Editing a minibinder against a DJ-1/PfpI family protein

The target is a DJ-1/PfpI family protein from Bacillota.

Target sequence: MRKVLIFIADGTEEVEVITVVDYLRRAEIQVDLVSVMDKKEVIGAHDIKIIADKLISEVEGENYDAVYSPGGLPGAYHIRDNKKAISIIQEMAKEEKIVSALCAAPIVLDEAGLLESKNFTCYPGFEGNIKTGNHKTDITVKDGKVITGRGPAIAASLAFELIEELLGIDKRKEIENDTLFTMLMAEK

Starting binder sequence: SLSDRDRRFREERDEALRHLRELLEVVLQALQKALDNGDEGSIQDARPLIRLFMRHARRVIRRFG

All structures and binding effects described here are computed, not measured.

1. What do E15A, E22K and L52T do to the starting binder, our first baseline? Result: The variant is expected to be a much weaker binder and cannot be placed reliably on the target. In the baseline, binder E22 rests against target Y77 and forms a salt bridge with target R80, which a lysine would plausibly repel. Binder L52 meets target L73 and binder E15 lies near target D81, so the other edits may also matter.

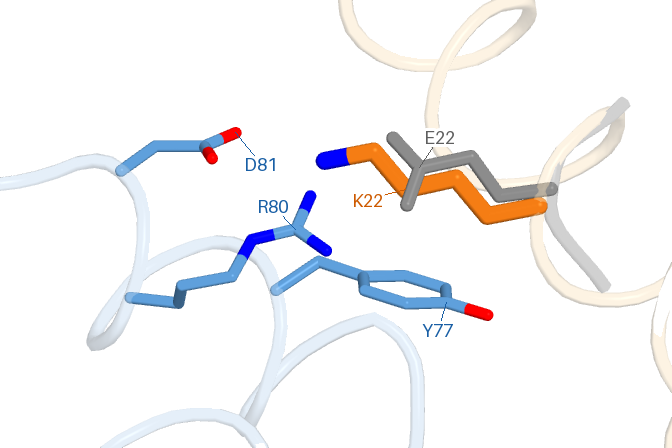
E22K, overlaid on the baseline pose near target Y77, R80 and D81, with the old side chain gray, the new one orange and target residues blue. Each close-up shows one of several predicted models, with close polar atoms joined by dashes; the discussion ignores those that don't recur across predictions.

2. How does the binder respond to E22P with K33L? Result: The pair is computed to be strongly unfavorable, with no dependable binding position. Both edits remove salt-bridging side chains, E22 from target R80 and K33 from target E127. Proline may also distort the first helix.

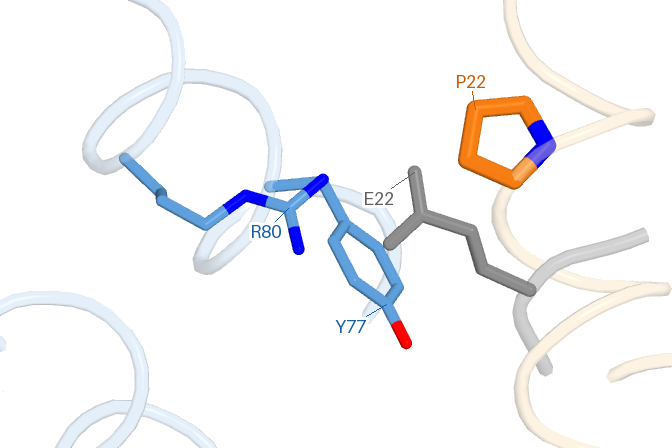
E22P beside target Y77 and R80.

3. What follows from R18I and R55V? Result: These edits are predicted to be deleterious. Binder position 18 has no lasting target contact in either form. Binder R55, on the second helix, hydrogen-bonds to the backbone of target A45 and pairs with target D47. Valine does neither, a likely cost, and binder Q29 also loses touch with target G128.

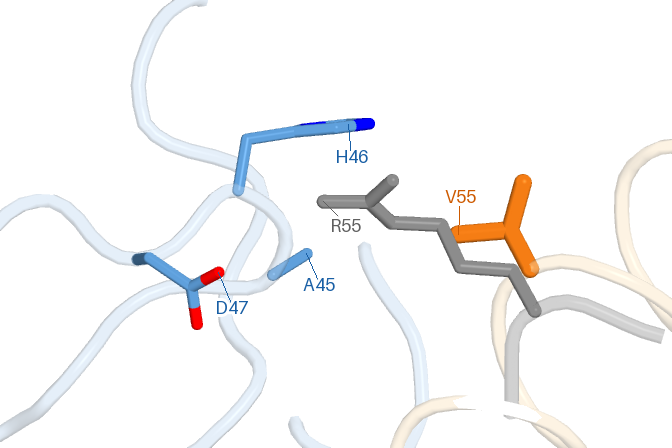
R55V with target A45, H46 and D47.

4. What if H19M is combined with L49Y? Result: A far weaker binder is expected. M19 lies against target P74, Y77 and H78 but lacks histidine's hydrogen bond to target D81. Y49 stays against target Y123, trading leucine's packing with target F126 for hydrogen bonds to the backbone of target P124 and F126. Elsewhere, binder L23, Q29 and K33 lose interactions, suggesting that the new contacts come at the expense of the first helix's fit.

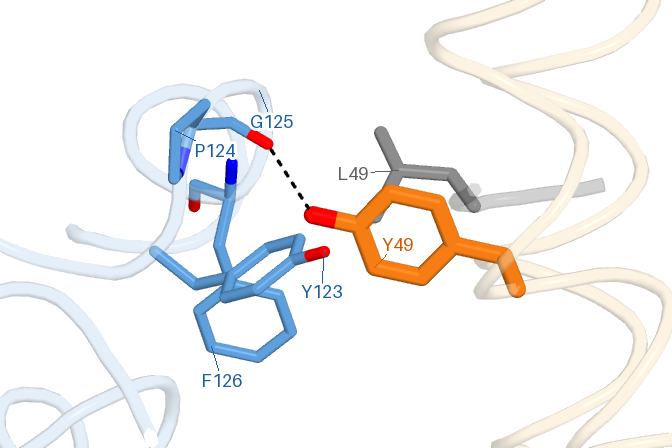
L49Y alongside target Y123, P124, G125 and F126.

5. How do Q29R, L49F and H56K fare together? Result: They are predicted to be highly deleterious, and the variant's placement is uncertain. In the baseline, binder Q29 meets target G128, L49 meets target Y123 and F126, and H56 meets target P74. Longer or bulkier side chains may crowd these sites, but no single edit can be blamed.

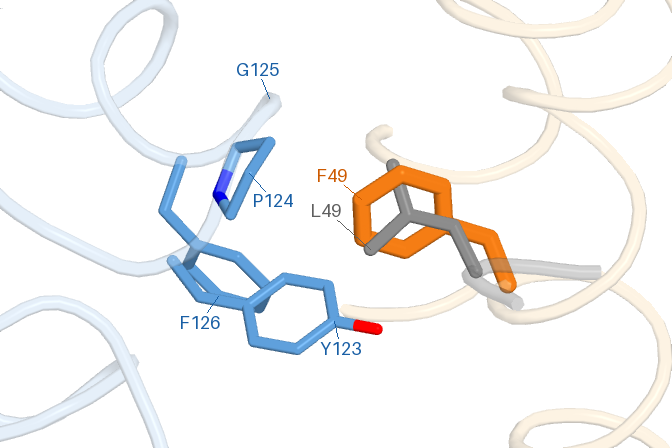
L49F near target Y123, P124, G125 and F126.

6. What is the effect of H19W plus R59Q? Result: The combination is computed to be unfavorable. W19 keeps histidine's contact with target Y77 and a hydrogen bond to target D81, and also reaches target P74 and H78, while binder H56 shifts from target P74 to L73. Uncharged Q59 loses the salt bridge to target D47, which may outweigh the added packing.

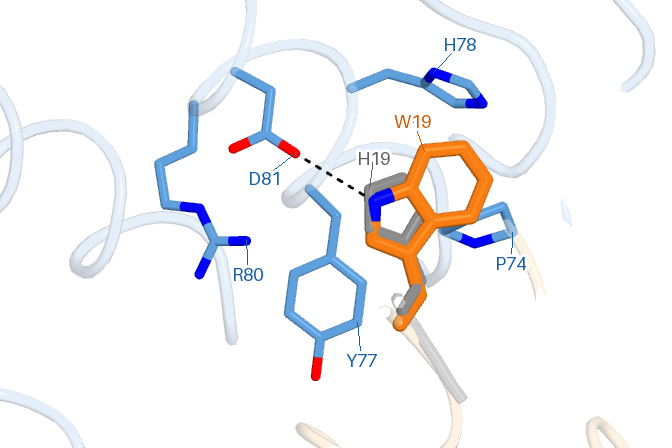
H19W among target P74, Y77, H78, R80 and D81.

7. What happens with E22P, K33R and H56L? Result: This variant is expected to be a much weaker binder, and no trustworthy complex emerges. Binder position 33, the partner of target E127, stays positive this time, while position 56, beside target P74, turns nonpolar. Every variant replacing binder E22 fares very poorly, which suggests its bridge to target R80 matters, though it is never edited alone.

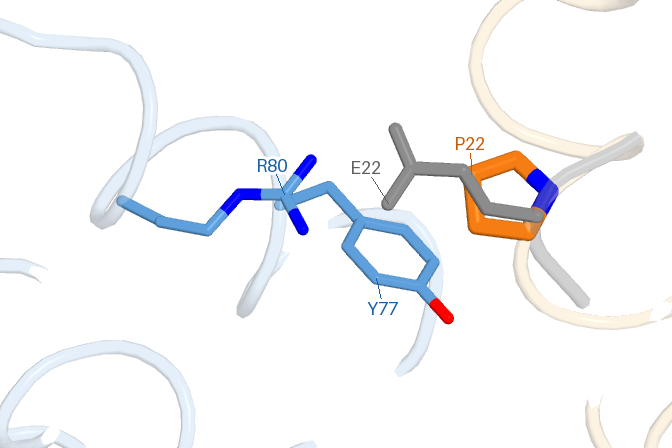
E22P next to target Y77 and R80.

8. What do L23F and R59K change? Result: The pair is predicted to be beneficial, and this variant becomes the baseline. Like the leucine, F23 touches target L73 and has a backbone hydrogen bond with target Y77, but its ring also nestles against target Y77 and F126. An aromatic side chain plausibly fills this hydrophobic patch better. K59 preserves the salt bridge to target D47 and gains a hydrogen bond to the target A45 backbone as binder R55 loses its own. Either edit could supply the gain.

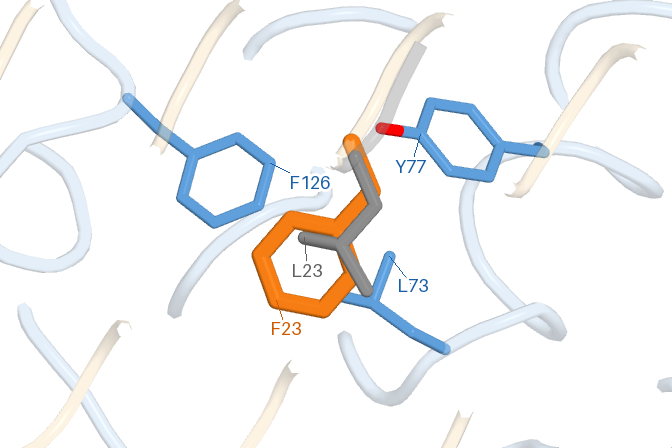
L23F with target L73, Y77 and F126.

9. How does the new baseline respond to V26H and H56R? Result: The edits are computed to be strongly unfavorable. H26 retains valine's contacts with target F126 and N129 and adds a hydrogen bond to the latter, while R56 still meets target P74. The contacts do not explain the drop, though partly burying polar groups may be costly.

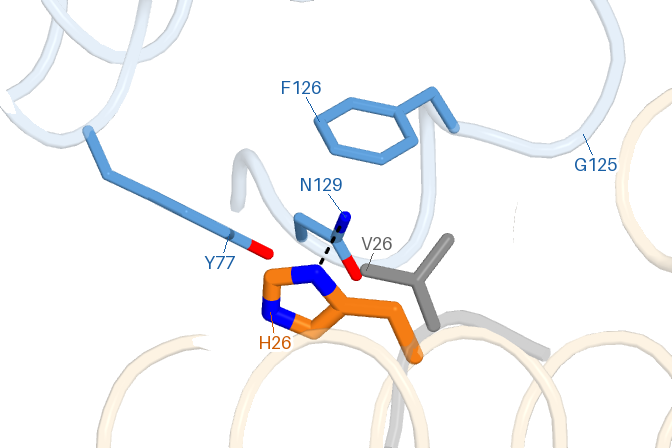
V26H amid target Y77, G125, F126 and N129.

10. What comes of E15D, V26M and K33Q? Result: The expectation is a far weaker binder. D15 no longer sits close to the like-charged target D81, but Q33 gives up the salt bridge to target E127. M26 touches target G125 and F126 instead of F126 and N129, and binder F23 loses its packing with target Y77 and F126. The longer methionine may be displacing that neighboring ring.

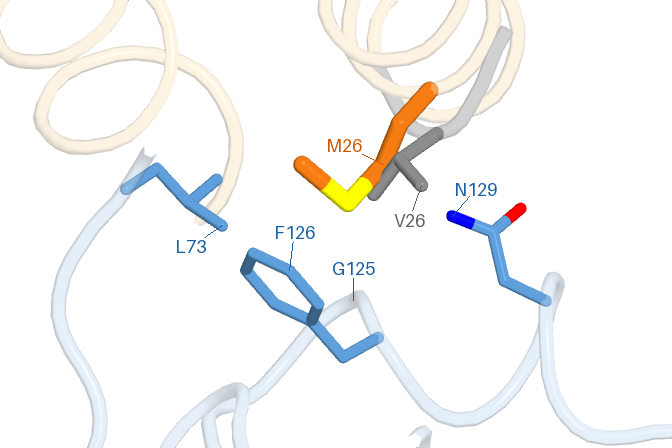
V26M near target L73, G125, F126 and N129.

11. What about R8K, P48W and H56V? Result: This variant is expected to be a stronger binder and takes over as the baseline. Binder position 8 makes no stable target contact before or after. Where P48 only grazes target Y123, tryptophan lays a broad ring against target Y123 and P124, and removing proline may also steady the second helix. V56 gives up histidine's contact with target P74 and just brushes target L73. Binder L52 moves from target Y123 to L73, and binder E15 now reaches target H78. The edits' separate contributions are unknown.

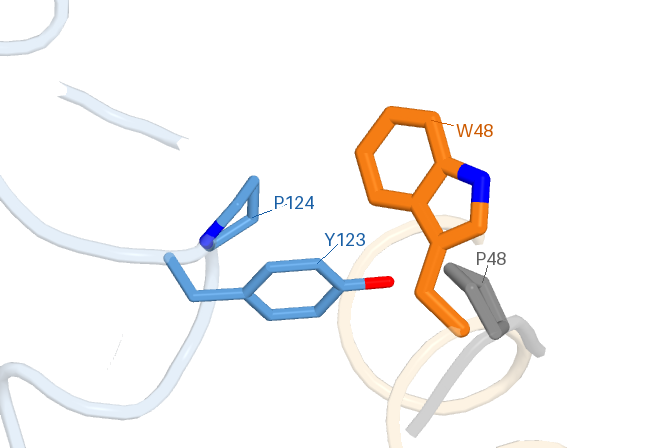
P48W beside target Y123 and P124.

12. How do L2E, L24G and L52Q affect the design? Result: Together they are predicted to be deleterious. Q52 loses leucine's contact with target L73 and only skims target Y123. Binder positions 2 and 24 do not engage the target in either form, but flexible glycine at 24 could loosen the helix right beside binder F23.

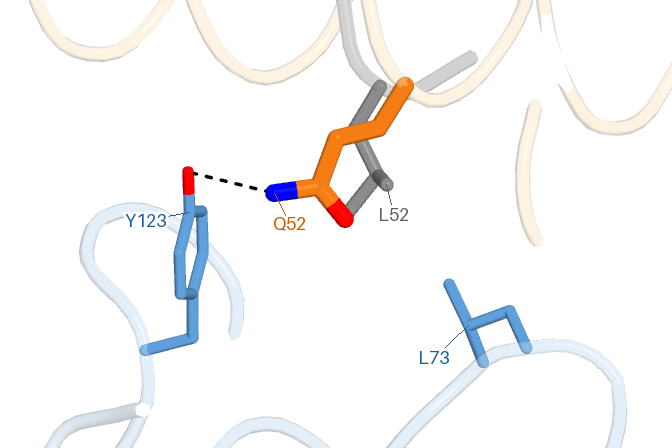
L52Q with target L73 and Y123.

13. What do E15T and W48N do? Result: They are predicted to be about neutral, and the baseline stands. T15 has only glancing contact with target H78 and D81, shedding both glutamate's packing and its nearby like charge. N48 scarcely reaches target Y123. Either tryptophan's wider contact is dispensable, or reduced charge repulsion offsets its loss.

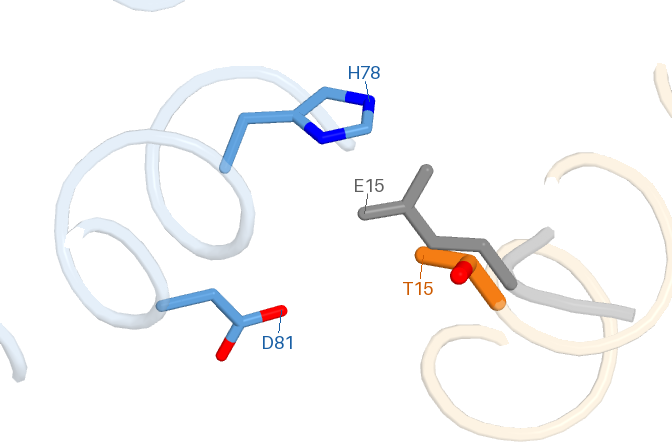
E15T near target H78 and D81.

14. What is the outcome of E15D, R55V and K59P? Result: This set is computed to be unfavorable. D15 loses contact with target H78, while binder position 55 remains at the fringe of target H46. P59 forfeits both the salt bridge to target D47 and the hydrogen bond to the target A45 backbone. That loss, perhaps with helix strain from proline, is a likely contributor.

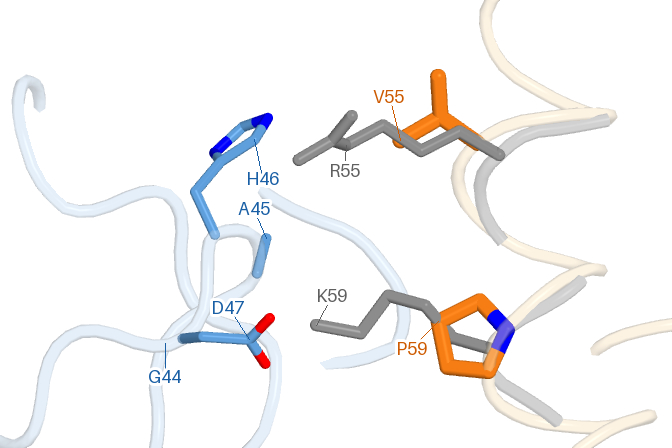
K59P and R55V alongside target G44, A45, H46 and D47.

15. How does a variant with D4P, L24G and L31V compare? Result: It is expected to be a weaker binder. None of these positions holds a target contact before or after, yet binder E15 loses its packing with target H78, as does binder W48 with target Y123. Proline, glycine and valine all tend to suit helices less well than leucine, so an indirect effect on the fold is plausible.

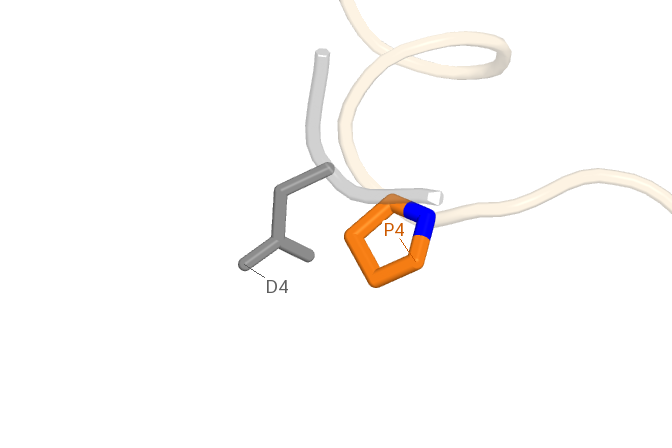
D4P, with no target residue close enough to be drawn.

16. What happens when W48N is paired with L52Q? Result: The prediction is roughly neutral, so the baseline is kept. N48 loses most of tryptophan's contact with target Y123 and P124. Q52 leaves target L73 but rests against target Y123 and hydrogen-bonds to it, which may compensate. This tolerance hints that the cost in variant 12 comes from L24G or L2E, although Q52 sits differently there.

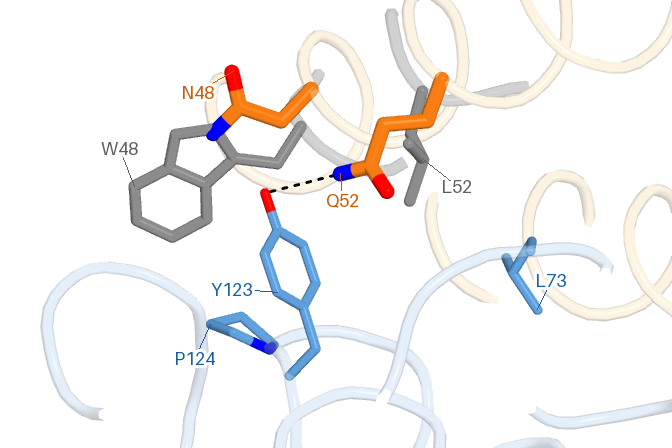
L52Q and W48N with target L73, Y123 and P124.

The best design overall is variant 11, which carries R8K, L23F, P48W, H56V and R59K. It is expected to be a much stronger binder than the start, and its interface is modelled with confidence.

Final binder sequence: SLSDRDRKFREERDEALRHLREFLEVVLQALQKALDNGDEGSIQDARWLIRLFMRVARKVIRRFG

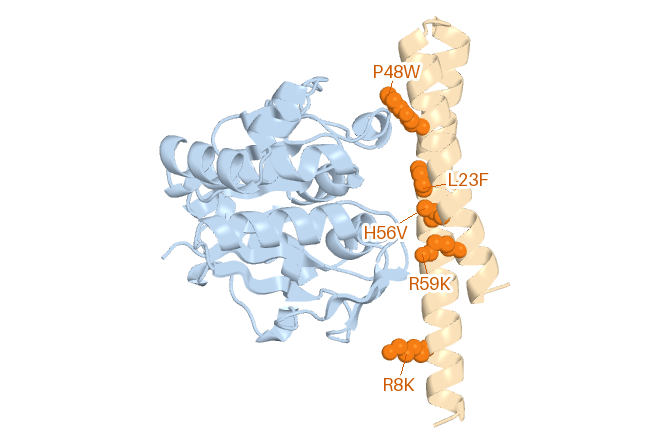
The whole final complex, with the target pale blue, the binder pale orange and side chains that differ from the start as orange spheres.

What does this target want from a binder? Since every variant combines edits, preferences at single positions are inferences. The predictions favor a hydrophobic center: aromatic F23 against target L73, Y77 and F126, compact V26 beside target F126 and N129, and L49 against target Y123 and F126. Around it, they favor matched polar partners: acidic E22 for target R80, basic K33 for target E127, basic K59 for target D47, and H19 hydrogen-bonding to target D81. Binder W48 and L52 extend the nonpolar contact, but asparagine and glutamine there together do about as well.

The predictions disfavor variants that remove those salt bridges, enlarge binder position 26, put an aromatic ring at 49, or place a positive charge at 56, where the best design has a small valine. They also argue against introducing proline or glycine into the binder's helices, even at positions that do not touch the target.